# Tuning a nanobody against ribosomal protein eL33

The target is large ribosomal subunit protein eL33, from the TACK group.

Target sequence: MSITVLKGSTGIIINYRRAKHDQKTNEILIKFPGINSEKTAAKLIGKKIIWESPKGKRIKGKIVATHGKKGTLRARMEKGIPGEAIGGQVILY

Starting nanobody, numbered sequentially along the chain: QVQLQESGGGLVQSGGSLRLSCAASRNLSSLFEMGWYRQAPGNQRELVASITGFGNTKYVDSVKGRFTISRDIAENTVYLQMNSLNPEDTAVYYCKGLELGDDPDIDYWGKGTQVTVSS

All structures and changes in binding described here are computed predictions, not measurements.

## Variant 1

Q: True or false: putting lysine in place of the nanobody's Phe32 and tyrosine in place of its Asp102 changes predicted binding very little.

A: False; predicted binding deteriorates sharply, and the starting design remains the incumbent. Phe32 in CDR1 rests against target Ile50 and Arg58, while Asp102 in CDR3 forms a salt bridge with target Lys48. The variant cannot be placed reliably, perhaps because it trades away both a hydrophobic contact and a charge pair.

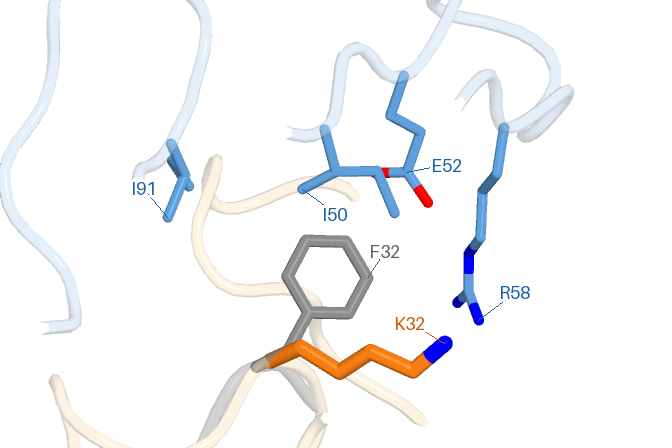
Lysine in place of Phe32, overlaid on the earlier pose near target Ile50 and Arg58, with the old side chain gray, the new one orange and target residues blue. Dashes in these pictures mark polar contacts in a single prediction; the text goes by what most predictions agree on, which may be fewer bonds.

## Variant 2

Q: How do glutamate in place of Leu98 and histidine in place of Glu99 change predicted binding?

A: They erode it severely. In the incumbent's CDR3, Leu98 only grazes target Arg58, but Glu99 pairs with target Lys7. Histidine lacks the negative charge for that pairing, which may explain why no dependable complex emerges.

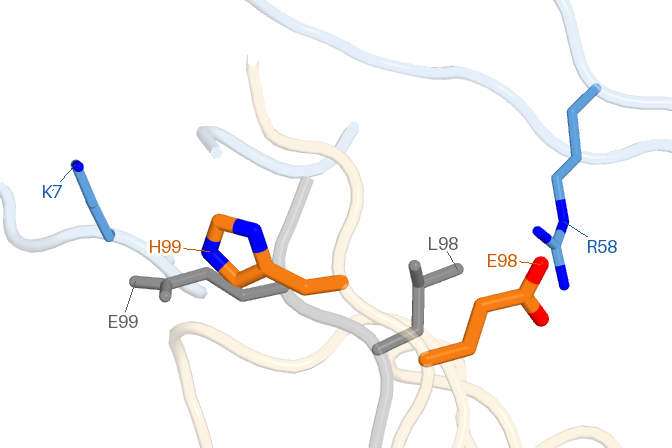
Glutamate in place of Leu98 and histidine in place of Glu99, with target Lys7 and Arg58.

## Variant 3

Q: Do isoleucine in place of the nanobody's Lys58 and valine in place of Leu100 favour or disfavour predicted binding?

A: They strongly disfavour it, leaving the binding geometry uncertain. Removing CDR2's Lys58 should relieve repulsion from target Arg58. Valine, however, may be too short to reach target Ile50 and Tyr93 as CDR3's Leu100 does.

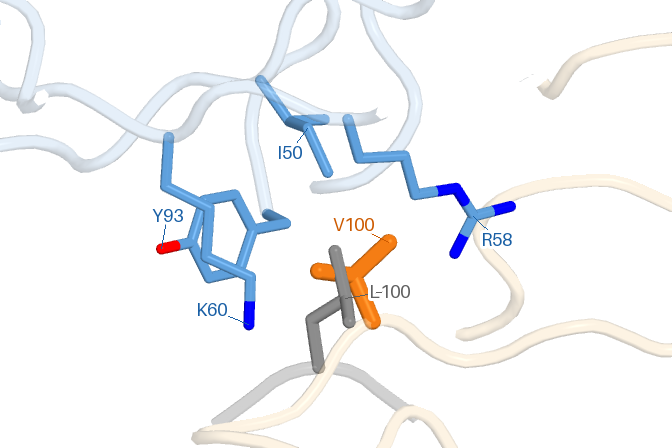
Valine in place of Leu100, with target Ile50 and Tyr93.

## Variant 4

Q: Rate serine in place of Glu99 with tyrosine in place of Asp102: helps, hurts, or neutral?

A: Hurts, and badly, in the prediction. These nanobody acids form salt bridges with target Lys7 and Lys48 respectively. Neither neutral replacement can do so, a plausible reason the model finds no convincing fit.

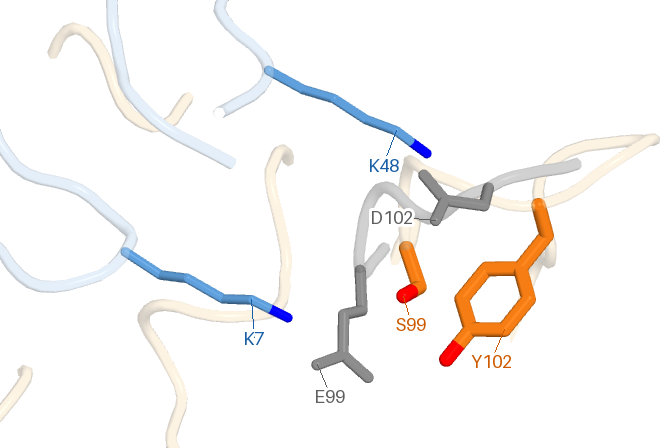
Serine in place of Glu99 and tyrosine in place of Asp102, with target Lys7 and Lys48.

## Variant 5

Q: True or false: phenylalanine in place of Leu100 and tyrosine in place of Gly101 leave predicted binding much like the incumbent's.

A: False; it falls steeply. Leu100 lies against target Ile50 and Tyr93, and Gly101 just brushes Tyr93. Two adjacent rings might crowd this patch, though the new arrangement is too uncertain to tell.

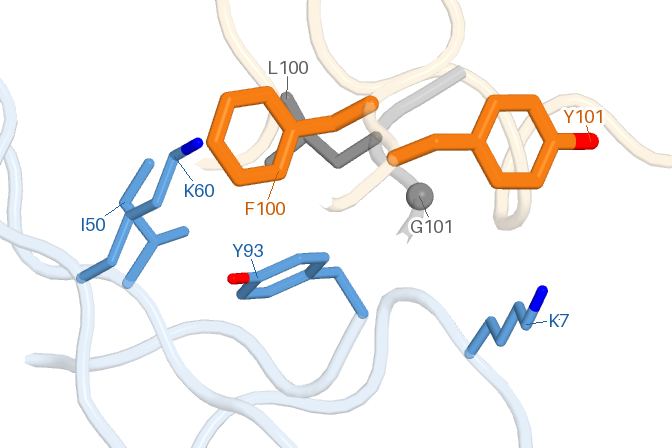
Phenylalanine in place of Leu100 and tyrosine in place of Gly101, with target Ile50 and Tyr93.

## Variant 6

Q: Explain briefly how aspartate in place of Phe54 and asparagine in place of Asp105 change predicted binding.

A: They weaken it greatly, with no trustworthy placement. CDR2's Phe54 nestles against target Ile50, Trp51, Glu52, Gln89, Val90 and Ile91, a largely nonpolar setting likely to suit a small acid poorly. Neutralising CDR3's Asp105 also forfeits its salt bridge with target Lys60.

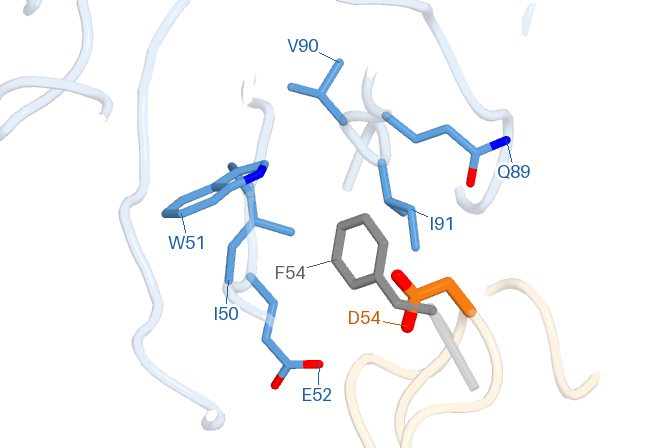
Aspartate in place of Phe54, overlaid on the earlier pose near target Ile50, Trp51 and Ile91.

## Variant 7

Q: Comment on whether arginine in place of Glu33 and isoleucine in place of Leu100 favour predicted binding.

A: They heavily disfavour it, and the pose is unresolved. CDR1's Glu33 pairs with target Arg58, so reversing its charge probably turns attraction into repulsion. Isoleucine may also fit target Ile50 and Tyr93 less well than leucine.

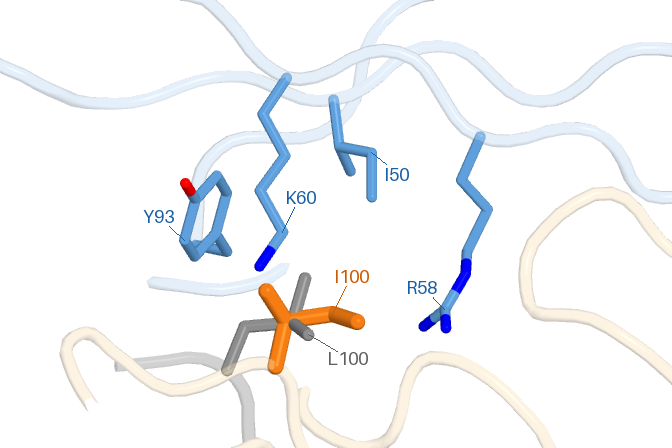
Isoleucine in place of Leu100, with target Ile50 and Tyr93.

## Variant 8

Q: Does serine in place of Thr52 with asparagine in place of Gly101 help, hurt, or do neither?

A: It helps predicted binding greatly, making this the incumbent. In CDR2, Ser52 keeps threonine's hydrogen bond to target Glu52 but sheds its packing there. Asn101 has no lasting target contact, whereas glycine grazed Tyr93, yet neighbouring Asp102 gains a hydrogen bond to that tyrosine. CDR3 may sit better, though neither mutation can be credited alone.

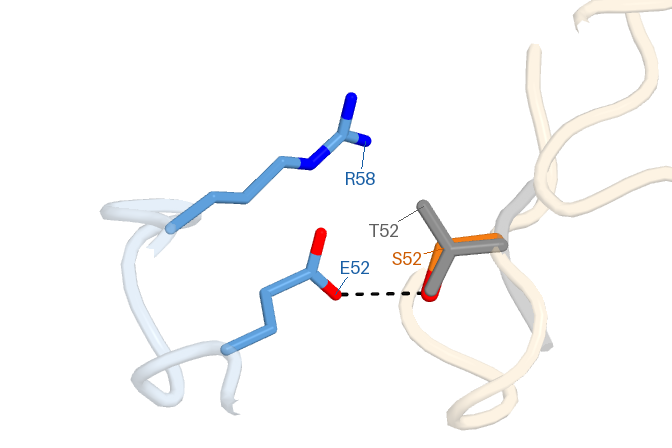
Serine in place of Thr52, with target Glu52 and Arg58.

## Variant 9

Q: True or false: glutamate in place of Phe32 and glycine in place of Asn101 hardly alter predicted binding.

A: False; it deteriorates markedly, and no settled pose appears. The nanobody loses the ring lying on target Ile50 and Arg58, and an acid presumably cannot replace that packing. Reverting position 101, which makes no steady contact, could also undo part of the earlier gain.

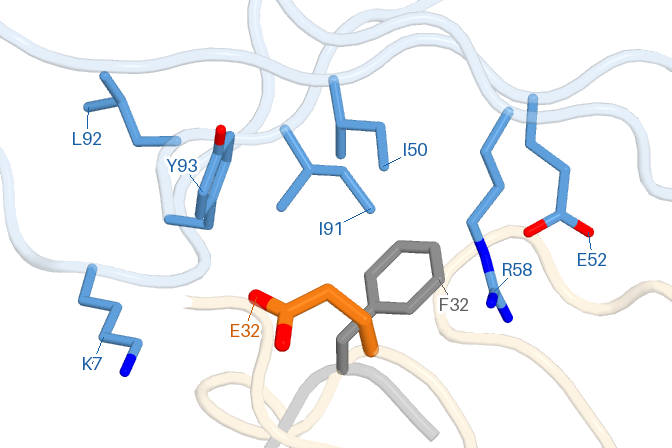
Glutamate in place of Phe32, with target Ile50 and Arg58.

## Variant 10

Q: What do isoleucine in place of Phe54 and tyrosine in place of Asp102 do to predicted binding?

A: They erode it deeply, leaving the complex ill defined. Isoleucine is hydrophobic but may not cover Phe54's broad patch around target Trp51. Tyrosine also removes the carboxylate through which Asp102 engages target Lys48 and Tyr93.

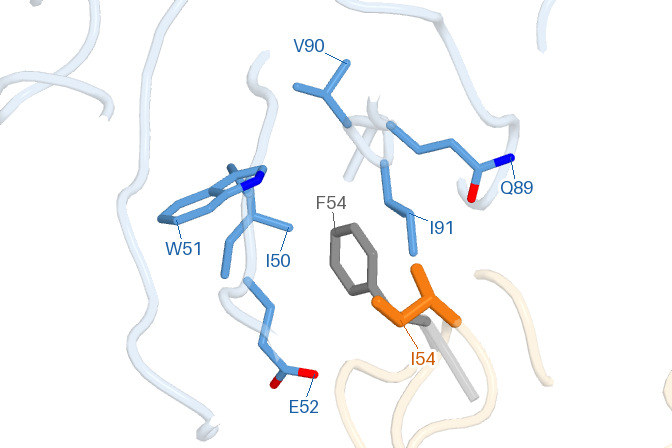
Isoleucine in place of Phe54, overlaid on the earlier pose near target Ile50, Trp51 and Ile91.

## Variant 11

Q: Is predicted binding favoured or disfavoured by glutamine in place of Ser29 and glutamate in place of Ser30?

A: It is favoured, and the variant becomes the incumbent. Like the CDR1 serines they replace, Gln29 skims target Lys7 and Gly8, and Glu30 leans on Lys7. The nanobody's Phe32 gains contact with target Ile91. Negative charge near Lys7 may help, although no new salt bridge appears.

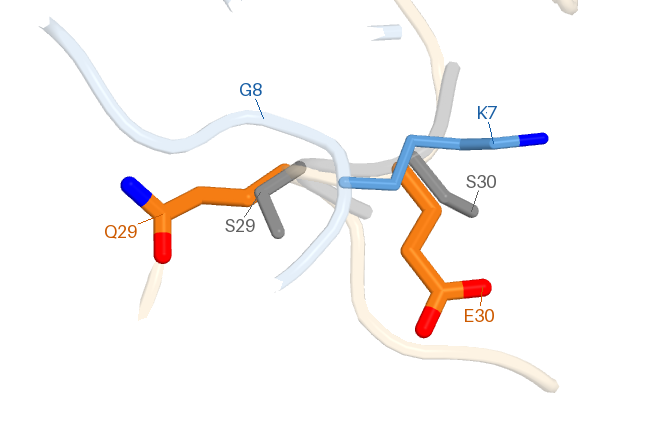
Glutamine in place of Ser29 and glutamate in place of Ser30, with target Lys7 and Gly8.

## Variant 12

Q: Rate isoleucine in place of Leu31 with alanine in place of Gly53: helps, hurts, or neutral?

A: Helps, by prediction, so this is now the incumbent. CDR1 position 31 makes no stable target contact either way, CDR2 position 53 still only brushes target Ile91, and Phe32 loses its Ile91 contact. The contacts do not explain the gain; steadier loops are one possibility.

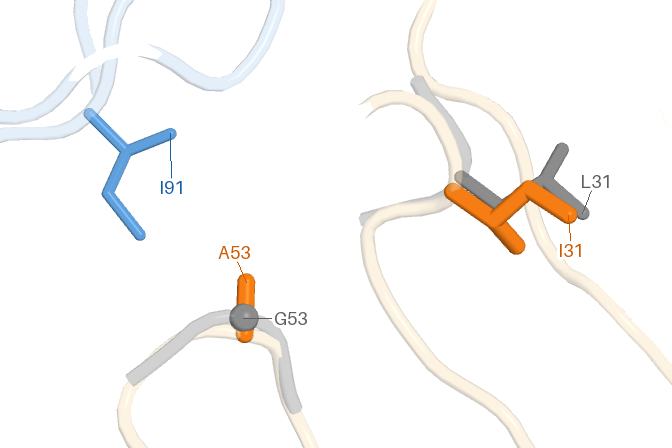
Isoleucine in place of Leu31 and alanine in place of Gly53, with target Ile91.

## Variant 13

Q: True or false: leucine in place of Phe54 and aspartate in place of Glu99 make little difference to predicted binding.

A: False; it drops a long way, with no credible pose. Both mutations keep the general chemistry but shrink the side chain. Leucine may underfill the patch around target Trp51, and aspartate may fall short of Glu99's partner, target Lys7.

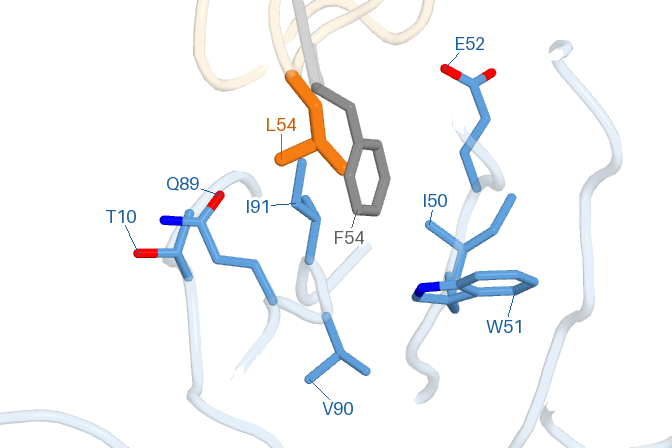
Leucine in place of Phe54, overlaid on the earlier pose near target Ile50, Trp51 and Ile91.

## Variant 14

Q: Explain how isoleucine in place of Asn56 and serine in place of Asp102 change predicted binding.

A: They erode it drastically. CDR2's Asn56 hydrogen-bonds to target Glu52 and the Ser53 backbone, whereas isoleucine merely rests on target Glu52 and Pro54. The incumbent's Asp102 bridges to target Lys48 and Lys60 and hydrogen-bonds to Tyr93, while serine scarcely reaches Lys48. Losing these polar links probably explains the decline.

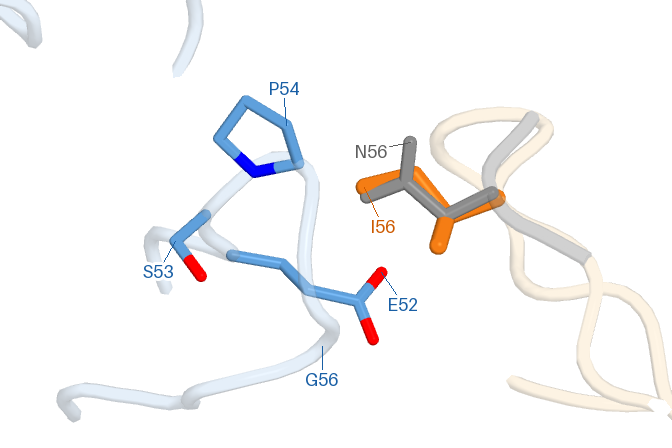
Isoleucine in place of Asn56, with target Glu52, Ser53 and Pro54.

## Variant 15

Q: Do aspartate in place of Phe32 and serine in place of Asn56 favour or disfavour predicted binding?

A: They strongly disfavour it, and placement becomes unreliable. Aspartate offers little to replace the ring on target Ile50 and Arg58. Serine may be too short to reproduce Asn56's hydrogen bonds to target Glu52 and Ser53.

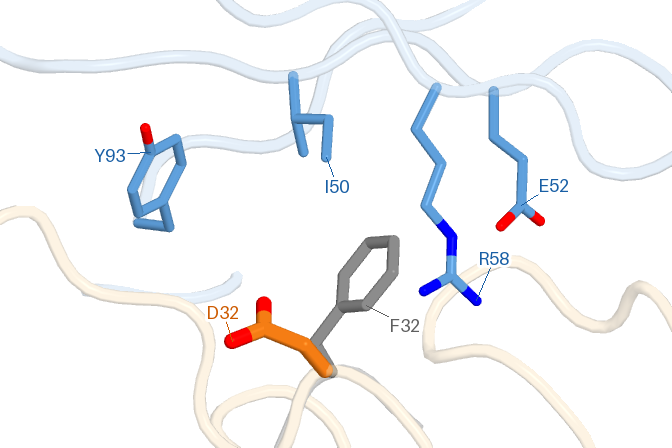
Aspartate in place of Phe32, overlaid on the earlier pose near target Ile50 and Arg58.

## Variant 16

Q: Leucine in place of Glu33 with tyrosine in place of Leu98: helps, hurts, or neutral?

A: Hurts severely, the model predicts, with no clear binding mode. Leucine cannot keep Glu33's salt bridge to target Arg58. Tyrosine adds bulk where Leu98 lightly meets that same arginine, and apparently does not compensate.

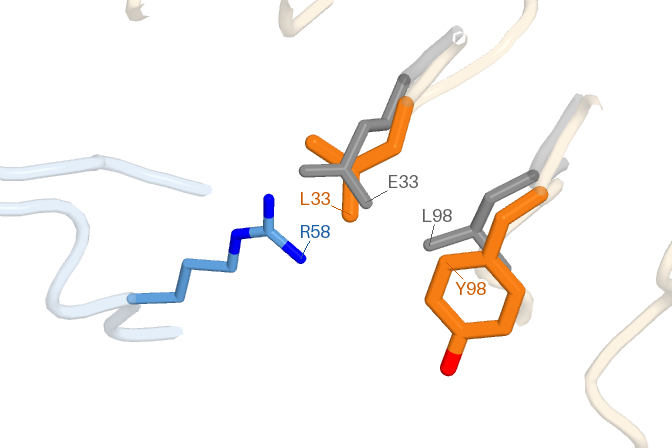
Leucine in place of Glu33 and tyrosine in place of Leu98, overlaid on the earlier pose near target Arg58.

## Variant 17

Q: True or false: asparagine in place of Glu30 and glutamine in place of Phe54 change predicted binding very little.

A: False; it deteriorates sharply, and the pose is in doubt. The nanobody gives up an acid beside target Lys7 and puts a polar amide where its ring met target Ile50, Trp51 and Ile91. Either loss could contribute.

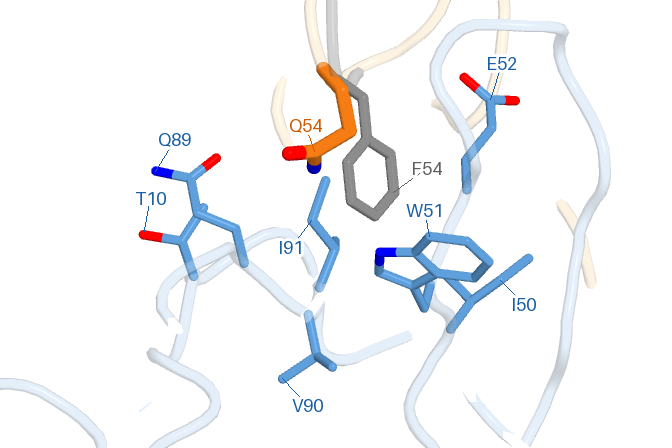
Glutamine in place of Phe54, overlaid on the earlier pose near target Ile50, Trp51 and Ile91.

## Variant 18

Q: How do methionine in place of Phe32 and isoleucine in place of Leu100 change predicted binding?

A: They erode it. Met32 retains the contacts with target Ile50 and Arg58, but Ile100 keeps only Tyr93 and loses Ile50. The nanobody's Phe54 also slips off target Val90, and Asp102 loses its Lys60 bridge and Tyr93 packing. Shape seems to matter even among hydrophobic side chains.

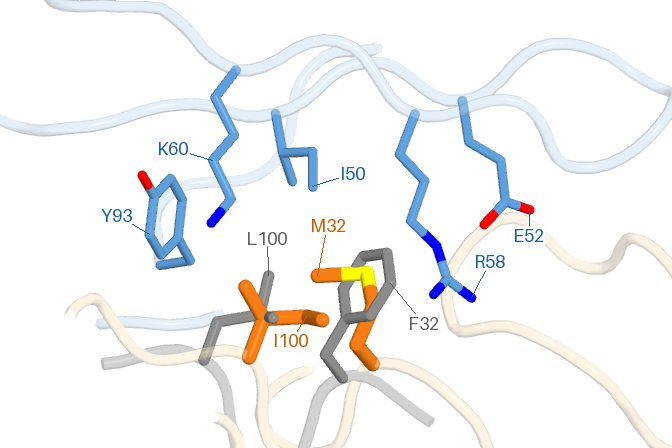
Methionine in place of Phe32 and isoleucine in place of Leu100, with target Ile50, Arg58 and Tyr93.

## Variant 19

Q: Comment on whether arginine in place of Glu33 and glycine in place of Ala53 favour predicted binding.

A: They disfavour it greatly. Arg33 forms a salt bridge with target Glu52 instead of glutamate's bridge with Arg58, while position 53 still grazes target Ile91. The new pair may be a poor substitute, though losing alanine could also matter.

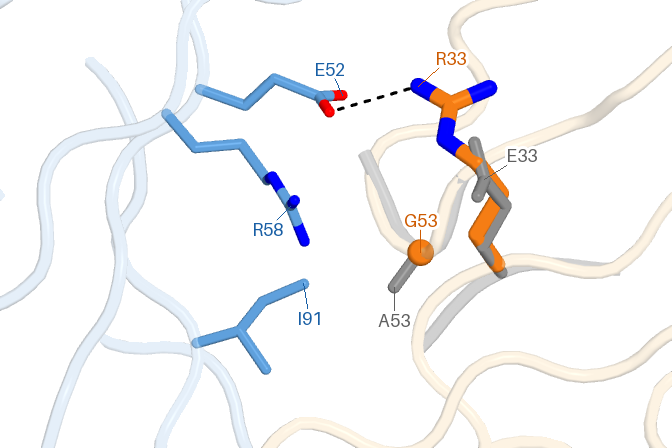
Arginine in place of Glu33 and glycine in place of Ala53, with target Glu52, Arg58 and Ile91.

## What the predictions favor

The best design is variant 12, which carries Gln29, Glu30, Ile31, Ser52, Ala53 and Asn101. It is predicted to bind far better than the start, with a confidently modelled interface.

Final sequence: QVQLQESGGGLVQSGGSLRLSCAASRNLQEIFEMGWYRQAPGNQRELVASISAFGNTKYVDSVKGRFTISRDIAENTVYLQMNSLNPEDTAVYYCKGLELNDDPDIDYWGKGTQVTVSS

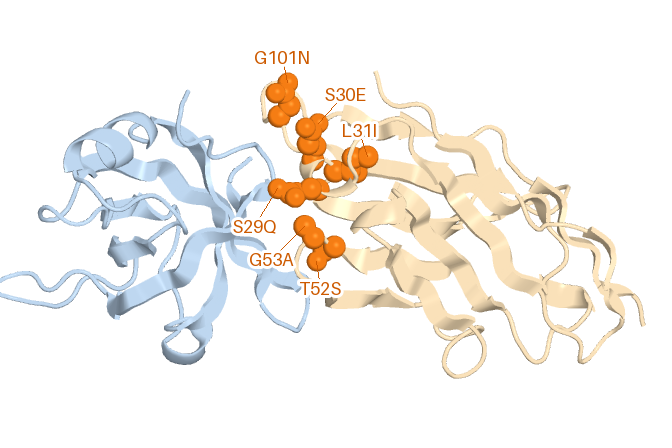
The final complex, with the target pale blue, the nanobody pale orange and side chains that differ from the start as orange spheres.

Because mutations came in pairs, each position's role is inferred. The predictions favor a hydrophobic centre around target Ile50, covered by the nanobody's Phe32, Phe54 and Leu100, with Phe54 extending to target Trp51 and Ile91 and Leu100 to Tyr93.

Around it they favor nanobody acids facing target bases: Glu33 for Arg58, Glu99 for Lys7, Asp102 for Lys48 and Lys60, and Asp105 for Lys60. The nanobody's small polar Ser52 and Asn56 supply hydrogen bonds to target Glu52.

The modelled gains come from modest changes beside these anchors. Avoid neutralising or reversing the paired acids, removing Asn56's amide, or replacing the central hydrophobic residues, even with similar ones.